Client: The target is a Fis family transcriptional regulator from Glaciecola: MNKTVKKLESNLVRALTVACEQAKLEVSGFEWLTHTAEYSNFPKSLLIRCIFDDDASLHKAKDSAHDLTIIRCIHKALLNAGILLQNPKKHVLFDTEQACEREHEGNWKKRIQTRH

The starting design is a nanobody: QVQLVETGGGLVQPGGSLRLSCTASGFTVSDHFMRWVRQAPGKGLEWLSGISSRGGSTTYADSVKGRFTISRDNAKNTLYLQMNSLQPDDTAVYFCAAKQKIEVATSSDEPNYAYWGQGTQVTVSS

Predicted complex (target, then binder):
């Protein structure tokens, strides 16, 4: 196991936890997030999937620009952790538990592997 | 301690109706995405319906759409499955499940349906 990669992932998870806690206070219907990264190409390869309760709550958040609020929370937390993204919007994806349940029977591992 | 308990199963004639209940203790049903699944004899689990957490949005498998209705009563901390127009093919053990809450998942630690009831038997037979 590469100690540098483990430290980087721990730092990332801690930063994303701060972002998630703040975003949940500000954006109704936002529930949790997950990430994927290839650490040989970090942070360029970082993708963060922000998961809403249902399609209706995600739609409302986008209509009120609260999706941008989540991106700002992530950007700020990553910067405070020493992780610099040139274009944060390119690193953040949105999805819903409802869509995953409907399309993949709630299996997030399968959904992440089959959807970009 | 977290627990889900299903009730309301039994023997019913074809075309009949049953209402299943799933009462939670140790957590609040409206804070979790919840589902009903069933397992027919010798078969795997079949997803039937889900209800989102705060928003209360519902989804259904094609096989039960129009016949089954998922709902919840937050005051009783209880999830329901109303089943109408039951047929012998609906004979199964029916389970409710709740998705765990986490804030940040890693690629190896995504949230799943961690809380399950013991199941309740539904038998549709003449």
């Amino acid at each position: 196991m590469n100690k540098t990669v483990k430290k980087l992932e721990s730092n990332l998870v801690r930063a994303l936890t701060v972002a998630c806690e703040q975003a949940k206070l500000e954006v109704s219907g936002f529930e949790w997030l997950t990430h994927t990264a290839e650490y040989s190409n970090f942070p360029k390869s970082l993708l963060i999937r922000c998961i809403f309760d249902d399609d209706a709550s995600l739609h409302k958040a986008k209509d009120s620009a609260h999706d941008l609020t989540i991106i700002r929370c992530i950007h700020k937390a990553l910067l405070n952790a020493g992780i610099l993204l040139q274009n944060p919007k390119k690193h953040v994806l949105f999805d819903t538990e409802q869509a995953c349940e409907r399309e993949h029977e709630g299996n997030w591992k399968k959904r992440i592997q089959t959807r970009h | 301690q977290v627990q889900l308990v299903e009730t309301g199963g039994g023997l019913v004639q074809p075309g009949g109706s049953l209402r299943l209940s799933c009462t939670a203790s140790g957590f609040t049903v409206s804070d979790h995405f919840m589902r009903w699944v069933r397992q027919a004899p010798g078969k795997g689990l079949e997803w039937l319906s889900g209800i989102s957490s705060r928003g209360g949005s519902t989804t259904y498998a094609d096989s039960v759409k129009g016949r089954f209705t998922i709902s919840r009563d937050n005051a009783k901390n209880t999830l329901y499955l109303q089943m109408n127009s039951l047929q012998p093919d609906d004979t199964a053990v029916y389970f409710c499940a709740a998705k765990q809450k986490i804030e940040v998942a890693t690629s190896s630690d995504e949230p799943n349906y961690a809380y399950w009831g013991q199941g309740t038997q539904v038998t549709v037979s003449s």

How does it sit?

Consultant: With residues numbered sequentially along each chain, the binder's CDR3 pairs backbone to backbone with the target strand at Leu33 and reaches the neighbouring helix. CDR2 meets the target's Asp53 and Asp54 loop, while binder Phe33, Arg35, Trp47 and Lys99 face the acidic helix carrying target Glu97 and Glu101. All structures and effects here come from comparing computed models, not from measurement.

Client: Is Asp31Glu with Glu103Leu a gain, a loss or neutral for binding?

Consultant: A predicted gain, and this design becomes the incumbent. Binder position 31 makes no steady contact either way. Binder Glu103 forms a salt bridge with target Lys24 but sits near target Glu21; leucine packs against both and Cys20, keeping the backbone pairing. Relief of repulsion is a plausible cause, though neither substitution is isolated.

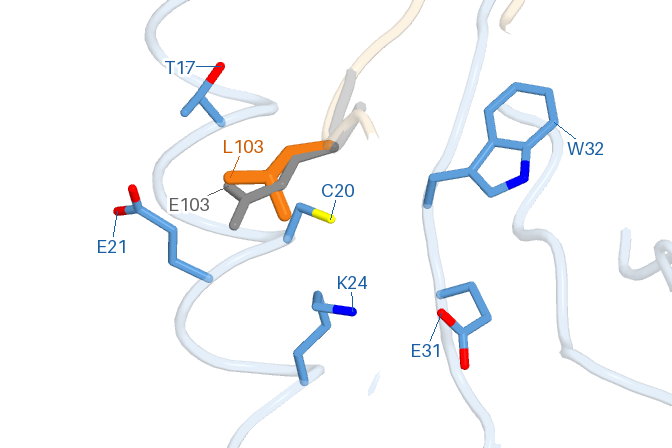
Glu103Leu beside target Cys20, Glu21 and Lys24, with the old side chain gray, the new one orange and target residues blue. Each close-up shows one of several predicted models, with close polar atoms joined by dashes; some don't hold up in repeat predictions, and the text doesn't count them.

Client: Does Ser107Arg with Tyr113Thr give the target a stronger partner than the incumbent?

Consultant: No, a weaker one is predicted. Binder Ser107 only grazes the target, and arginine finds no lasting partner. Threonine gives up the tyrosine's hydrogen bond and packing with target Glu101. That may contribute, but either substitution could be responsible.

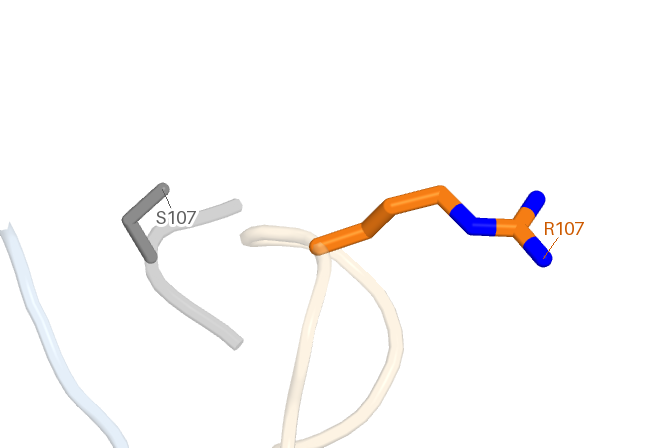
Ser107Arg, with the old binder laid onto the new pose and no target residue close enough to draw.

Client: Does Ser52Asp improve recognition of the target?

Consultant: No, predicted recognition worsens sharply. Binder Ser52 hydrogen-bonds to target Asp53 and Asp54. Aspartate loses both bonds and puts a negative charge beside Asp54, while neighbouring backbone bonds to Asp53 also go. This acidic loop appears to want a hydrogen-bond donor.

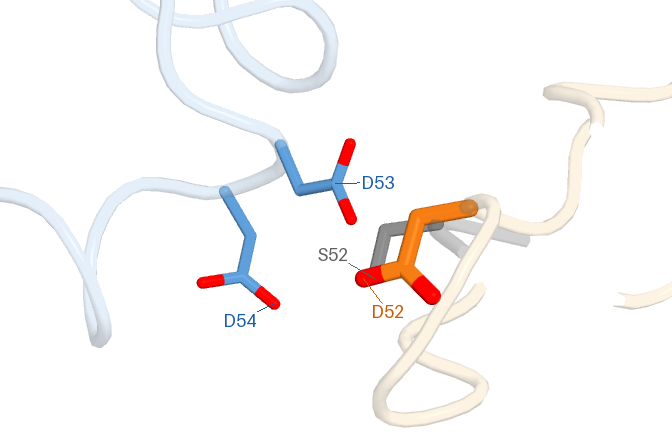
Ser52Asp beside target Asp53 and Asp54.

Client: Rate Ser52Tyr with Gly55Glu: helps, hurts or neutral?

Consultant: It hurts predicted binding. Tyrosine lies against target Asp53, Glu97, Gln98 and Glu101 but lacks the serine's hydrogen bonds. Binder Glu55 trades a backbone bond to target Asp53 for a salt bridge with target Lys60. The new contacts apparently cannot replace the bonds to the loop.

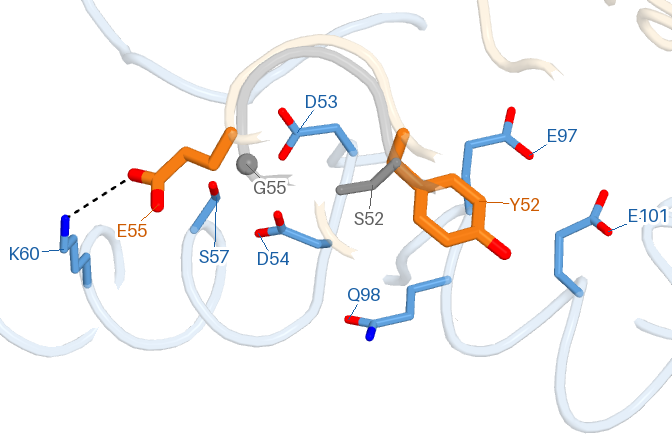
Ser52Tyr and Gly55Glu among target Asp53, Asp54, Lys60, Glu97, Gln98 and Glu101.

Client: How would you label Ser57Glu with Ile102Leu: gain, loss or neutral?

Consultant: A computed loss. Binder Ser57 hydrogen-bonds to target Asp54, and glutamate replaces that bond with a like charge. Binder position 102 only brushes target Glu31 and Trp32 with either side chain, so repulsion is the likelier explanation.

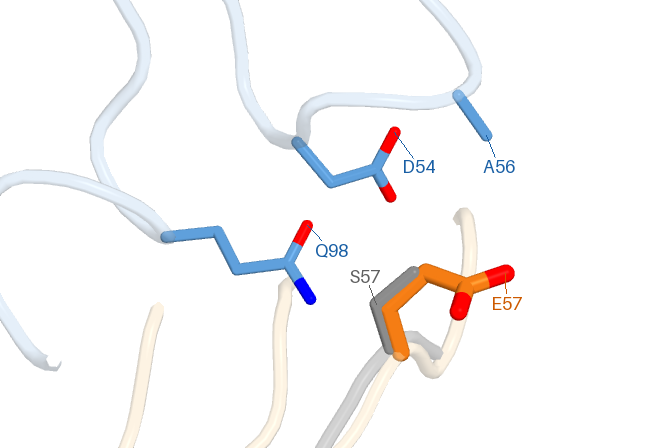
Ser57Glu near target Asp54, Ala56 and Gln98.

Client: Would Ala105Val with Tyr113Arg make a stronger partner than the incumbent?

Consultant: No, a weaker one, as modelled. Valine retains the pairing with target Leu33 but stops packing against Thr34, and a backbone bond shifts from target His35 to Thr34. Arginine loses the tyrosine's hold on target Glu101. This design alone cannot apportion the cost.

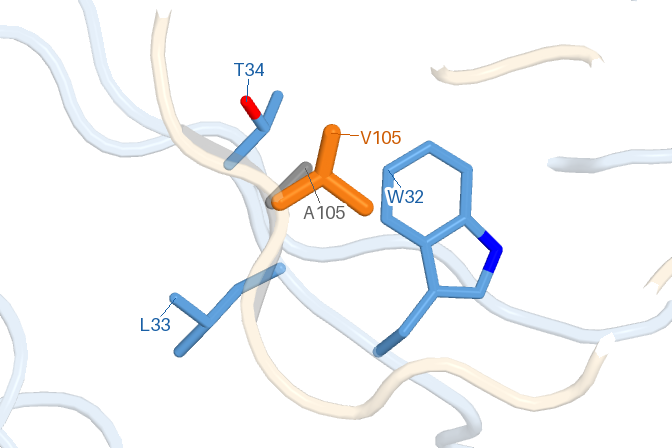
Ala105Val beside target Trp32, Leu33 and Thr34.

Client: Do Phe33Arg and Thr106Gln confer better recognition?

Consultant: No, it is predicted to be far worse, and the binder cannot be placed reliably. In the incumbent, binder Phe33 rests against target Glu97, Gln98 and Glu101, while binder Thr106 is peripheral. Losing the aromatic packing may matter most, even with a positive replacement near acids, but there are no trustworthy new contacts to confirm it.

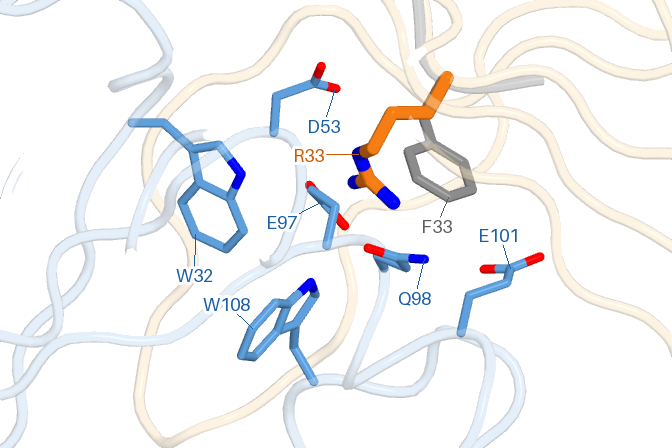
Phe33Arg laid onto the earlier design's pose, near target Glu97, Gln98 and Glu101.

Client: Does Phe33Asp with Ser57Asn help, hurt or do neither?

Consultant: It hurts badly in the prediction, again leaving no dependable pose. Aspartate would bring a negative charge to target Glu97 and Glu101 in place of the ring, and asparagine might disturb the serine's bond to target Asp54. Both are inferences from the incumbent.

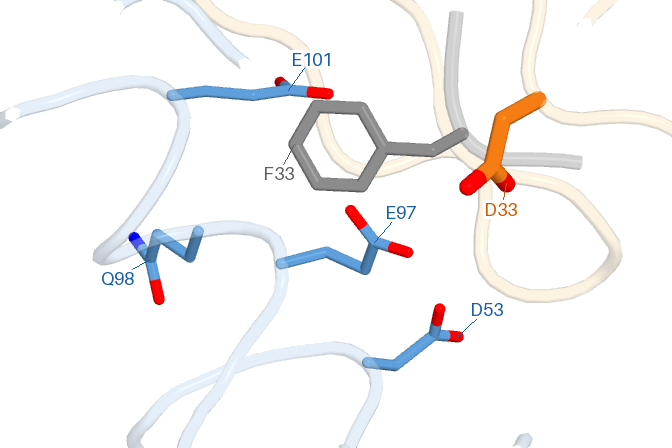
Phe33Asp with target Asp53, Glu97, Gln98 and Glu101.

Client: Gain, loss or neutral for Arg35Thr with Ser57Trp?

Consultant: A predicted loss. Threonine forfeits the arginine's salt bridge to target Glu101 and its bond to the backbone of target Glu105. Tryptophan spreads across target Asp54, Glu97, Gln98 and Glu101, while binder Phe33 loses its packing on that helix. One ring seems to displace the other.

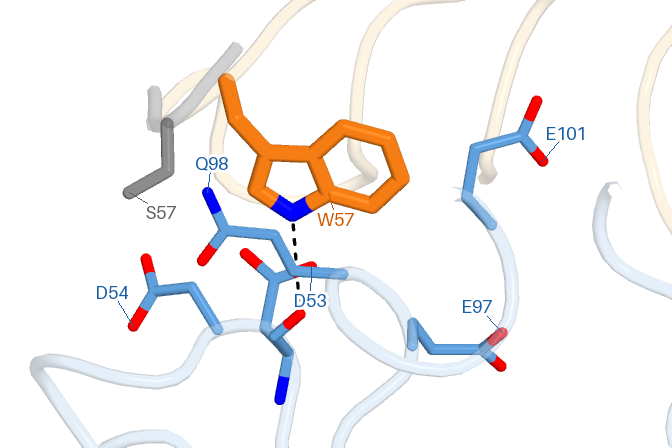
Ser57Trp among target Asp53, Asp54, Glu97, Gln98 and Glu101.

Client: Does Arg35Asn alone give the target a stronger partner?

Consultant: No, a far weaker one is expected, with no reliable placement. Asparagine is neutral and probably too short to reach target Glu101 as arginine does. This single substitution suggests that the salt bridge anchors the interface.

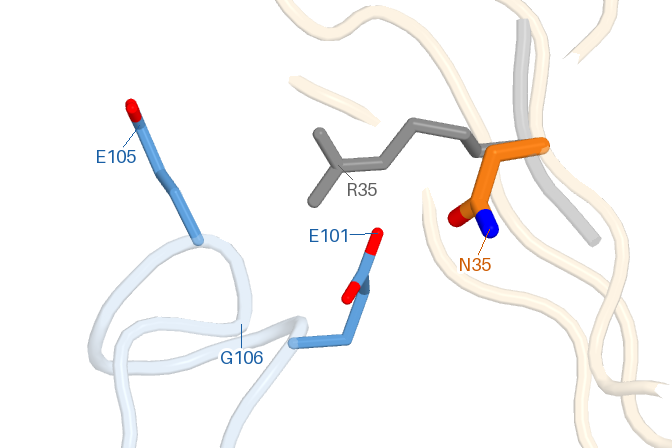
Arg35Asn laid onto the earlier design's pose, near target Glu101, Glu105 and Gly106.

Client: Is recognition improved by Ser53Ala with Pro111Ala?

Consultant: Yes, predicted recognition improves, making this the incumbent. Binder Ala53 gives up a side-chain hydrogen bond to target Asp53 but keeps the backbone one. Binder Ala111 touches target Trp108 as well as Trp32, which the proline already meets. A better fit against these aromatic rings may help, though the substitutions share the credit and other contacts shift too.

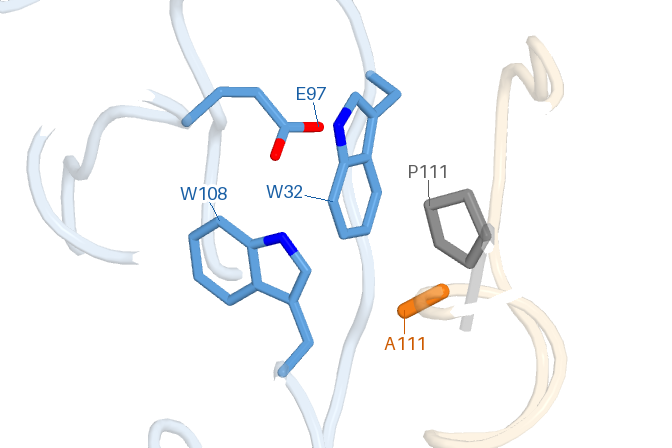
Pro111Ala near target Trp32, Glu97 and Trp108.

Client: How do you rate Gly55His with Ile102Pro?

Consultant: It hurts modelled binding greatly. Histidine bonds to target Asp54 and Ser57, but the glycine's backbone bond to target Asp53 disappears. Proline only skims target Trp32, where the incumbent's isoleucine now packs. Removing glycine and adding proline both restrict the backbone, which could strain these loops.

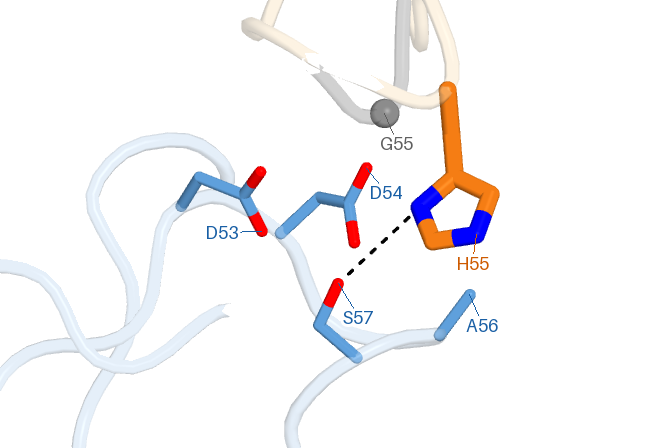
Gly55His beside target Asp53, Asp54, Ala56 and Ser57.

Client: Label Ser52Arg with Leu103Gln as gain, loss or neutral.

Consultant: A large predicted loss, with no credible pose. Arginine may be too bulky for the serine's place at target Asp53 and Asp54, despite its complementary charge. Glutamine puts a polar group where leucine lies against target Cys20, Glu21 and Lys24. Either could do the damage.

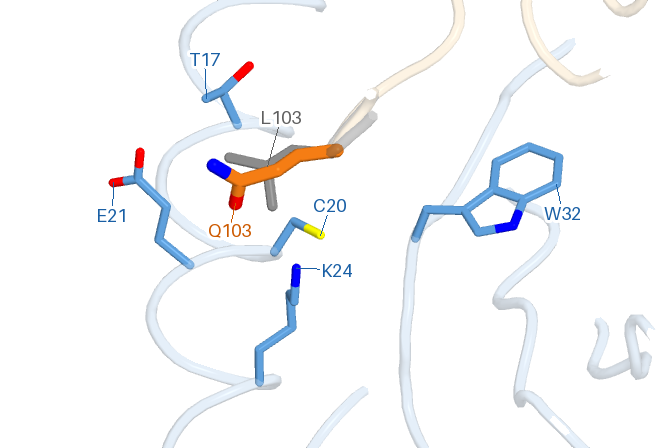
Leu103Gln with target Thr17, Cys20, Glu21, Lys24 and Trp32.

Client: Does Tyr113Arg by itself make a stronger partner than the incumbent?

Consultant: Yes, a stronger one is predicted, and it becomes the incumbent. By this stage binder Tyr113 has no steady target contact, and arginine makes none either, so contacts do not explain the gain. Added positive charge may suit the acidic surface at a distance. The earlier loss alongside Ala105Val may therefore reflect the valine, although the background differs.

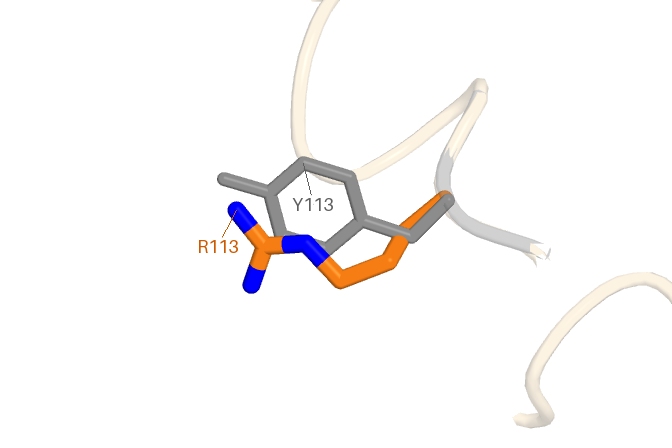
Tyr113Arg, with no target residue close enough to draw.

Client: Do Ser57Asp and Ala105Pro improve recognition?

Consultant: No, computed recognition worsens. Aspartate exchanges the serine's hydrogen bond to target Asp54 for a like charge beside it. Proline has no backbone amide hydrogen to donate, and the alanine's pairing with target Leu33 is lost. Both are plausible costs.

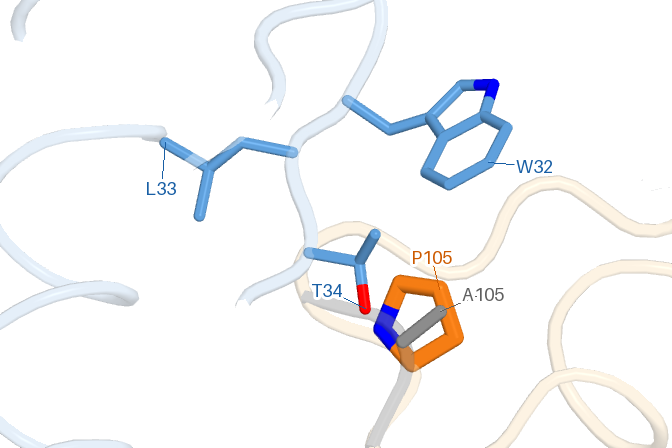
Ala105Pro beside target Trp32, Leu33 and Thr34.

Client: Ala105Thr: helps, hurts or neutral?

Consultant: It hurts predicted binding severely. Threonine keeps the alanine's contacts with target Trp32, Leu33 and Thr34 and even adds a hydrogen bond to Thr34, so the contacts leave the loss unexplained. Like valine, it branches close to the backbone and may fit poorly against the strand.

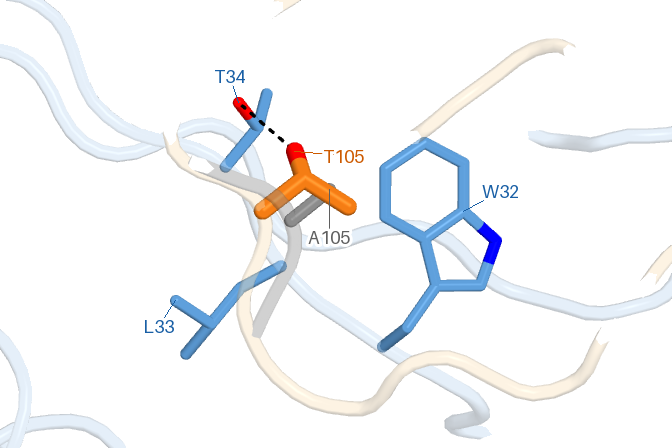
Ala105Thr beside target Trp32, Leu33 and Thr34.

Client: Is Val104Gly a gain, a loss or neutral?

Consultant: A large loss in the model. Binder Val104 nestles against target Leu16, Thr17 and Leu33, between helix and strand, and glycine hardly reaches them. Binder Leu103 also loses its packing on target Cys20 and Lys24 and its pairing with target Leu33. The valine probably both fills a hydrophobic patch and steadies its neighbour.

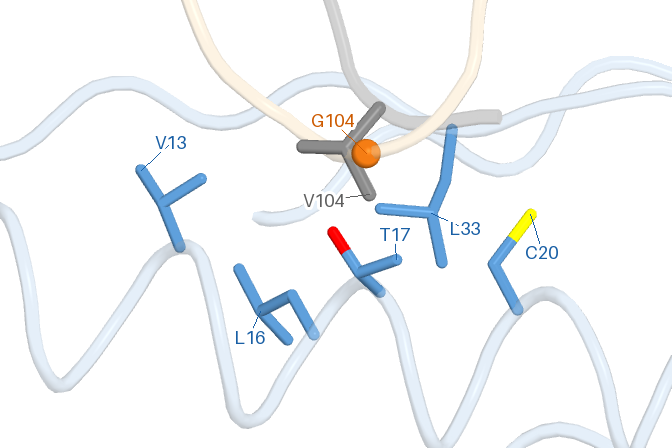
Val104Gly among target Val13, Leu16, Thr17, Cys20 and Leu33.

Client: Which design ranks highest overall?

Consultant: The one carrying Asp31Glu, Ser53Ala, Glu103Leu, Pro111Ala and Tyr113Arg. It is predicted to bind far better than the start, with a confidently modelled interface: QVQLVETGGGLVQPGGSLRLSCTASGFTVSEHFMRWVRQAPGKGLEWLSGISARGGSTTYADSVKGRFTISRDNAKNTLYLQMNSLQPDDTAVYFCAAKQKILVATSSDEANRAYWGQGTQVTVSS

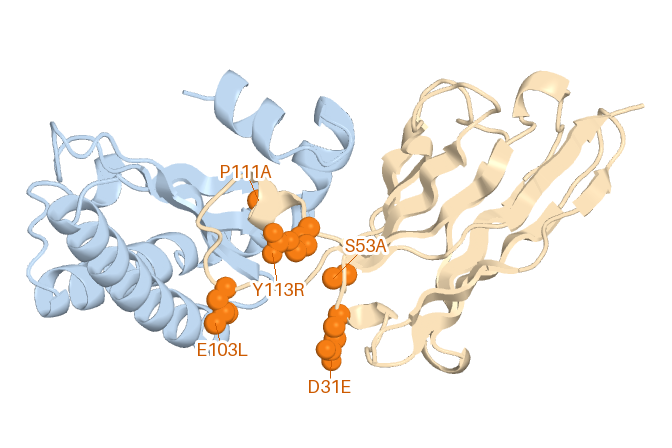
The final complex, with the target pale blue, the binder pale orange and side chains that differ from the start as orange spheres.

Client: What does this target want from a binder?

Consultant: At the target's acidic helix, around Glu97 and Glu101, the predictions favor a long positive side chain at binder position 35 and, on paired evidence, an aromatic ring at 33, supported by binder Trp47 and Lys99. At the target's Asp53 and Asp54 loop, they favor small hydrogen-bond donors, serine at binder positions 52 and 57, with glycine at 55.

Along the target strand, they favor intact backbone pairing and nonpolar binder side chains of matching size: leucine at 103, valine at 104 and alanine at 105. Binder Ala111 fits against target Trp32 and Trp108, and arginine is preferred at binder position 113 in the final background, without a steady contact.

The predictions argue against acidic or bulky residues at binder positions 52 and 57, charged replacements for Phe33, shortening Arg35, stripping the side chain from 104, and branching or proline at 105. Extra contacts alone are no assurance of better predicted binding.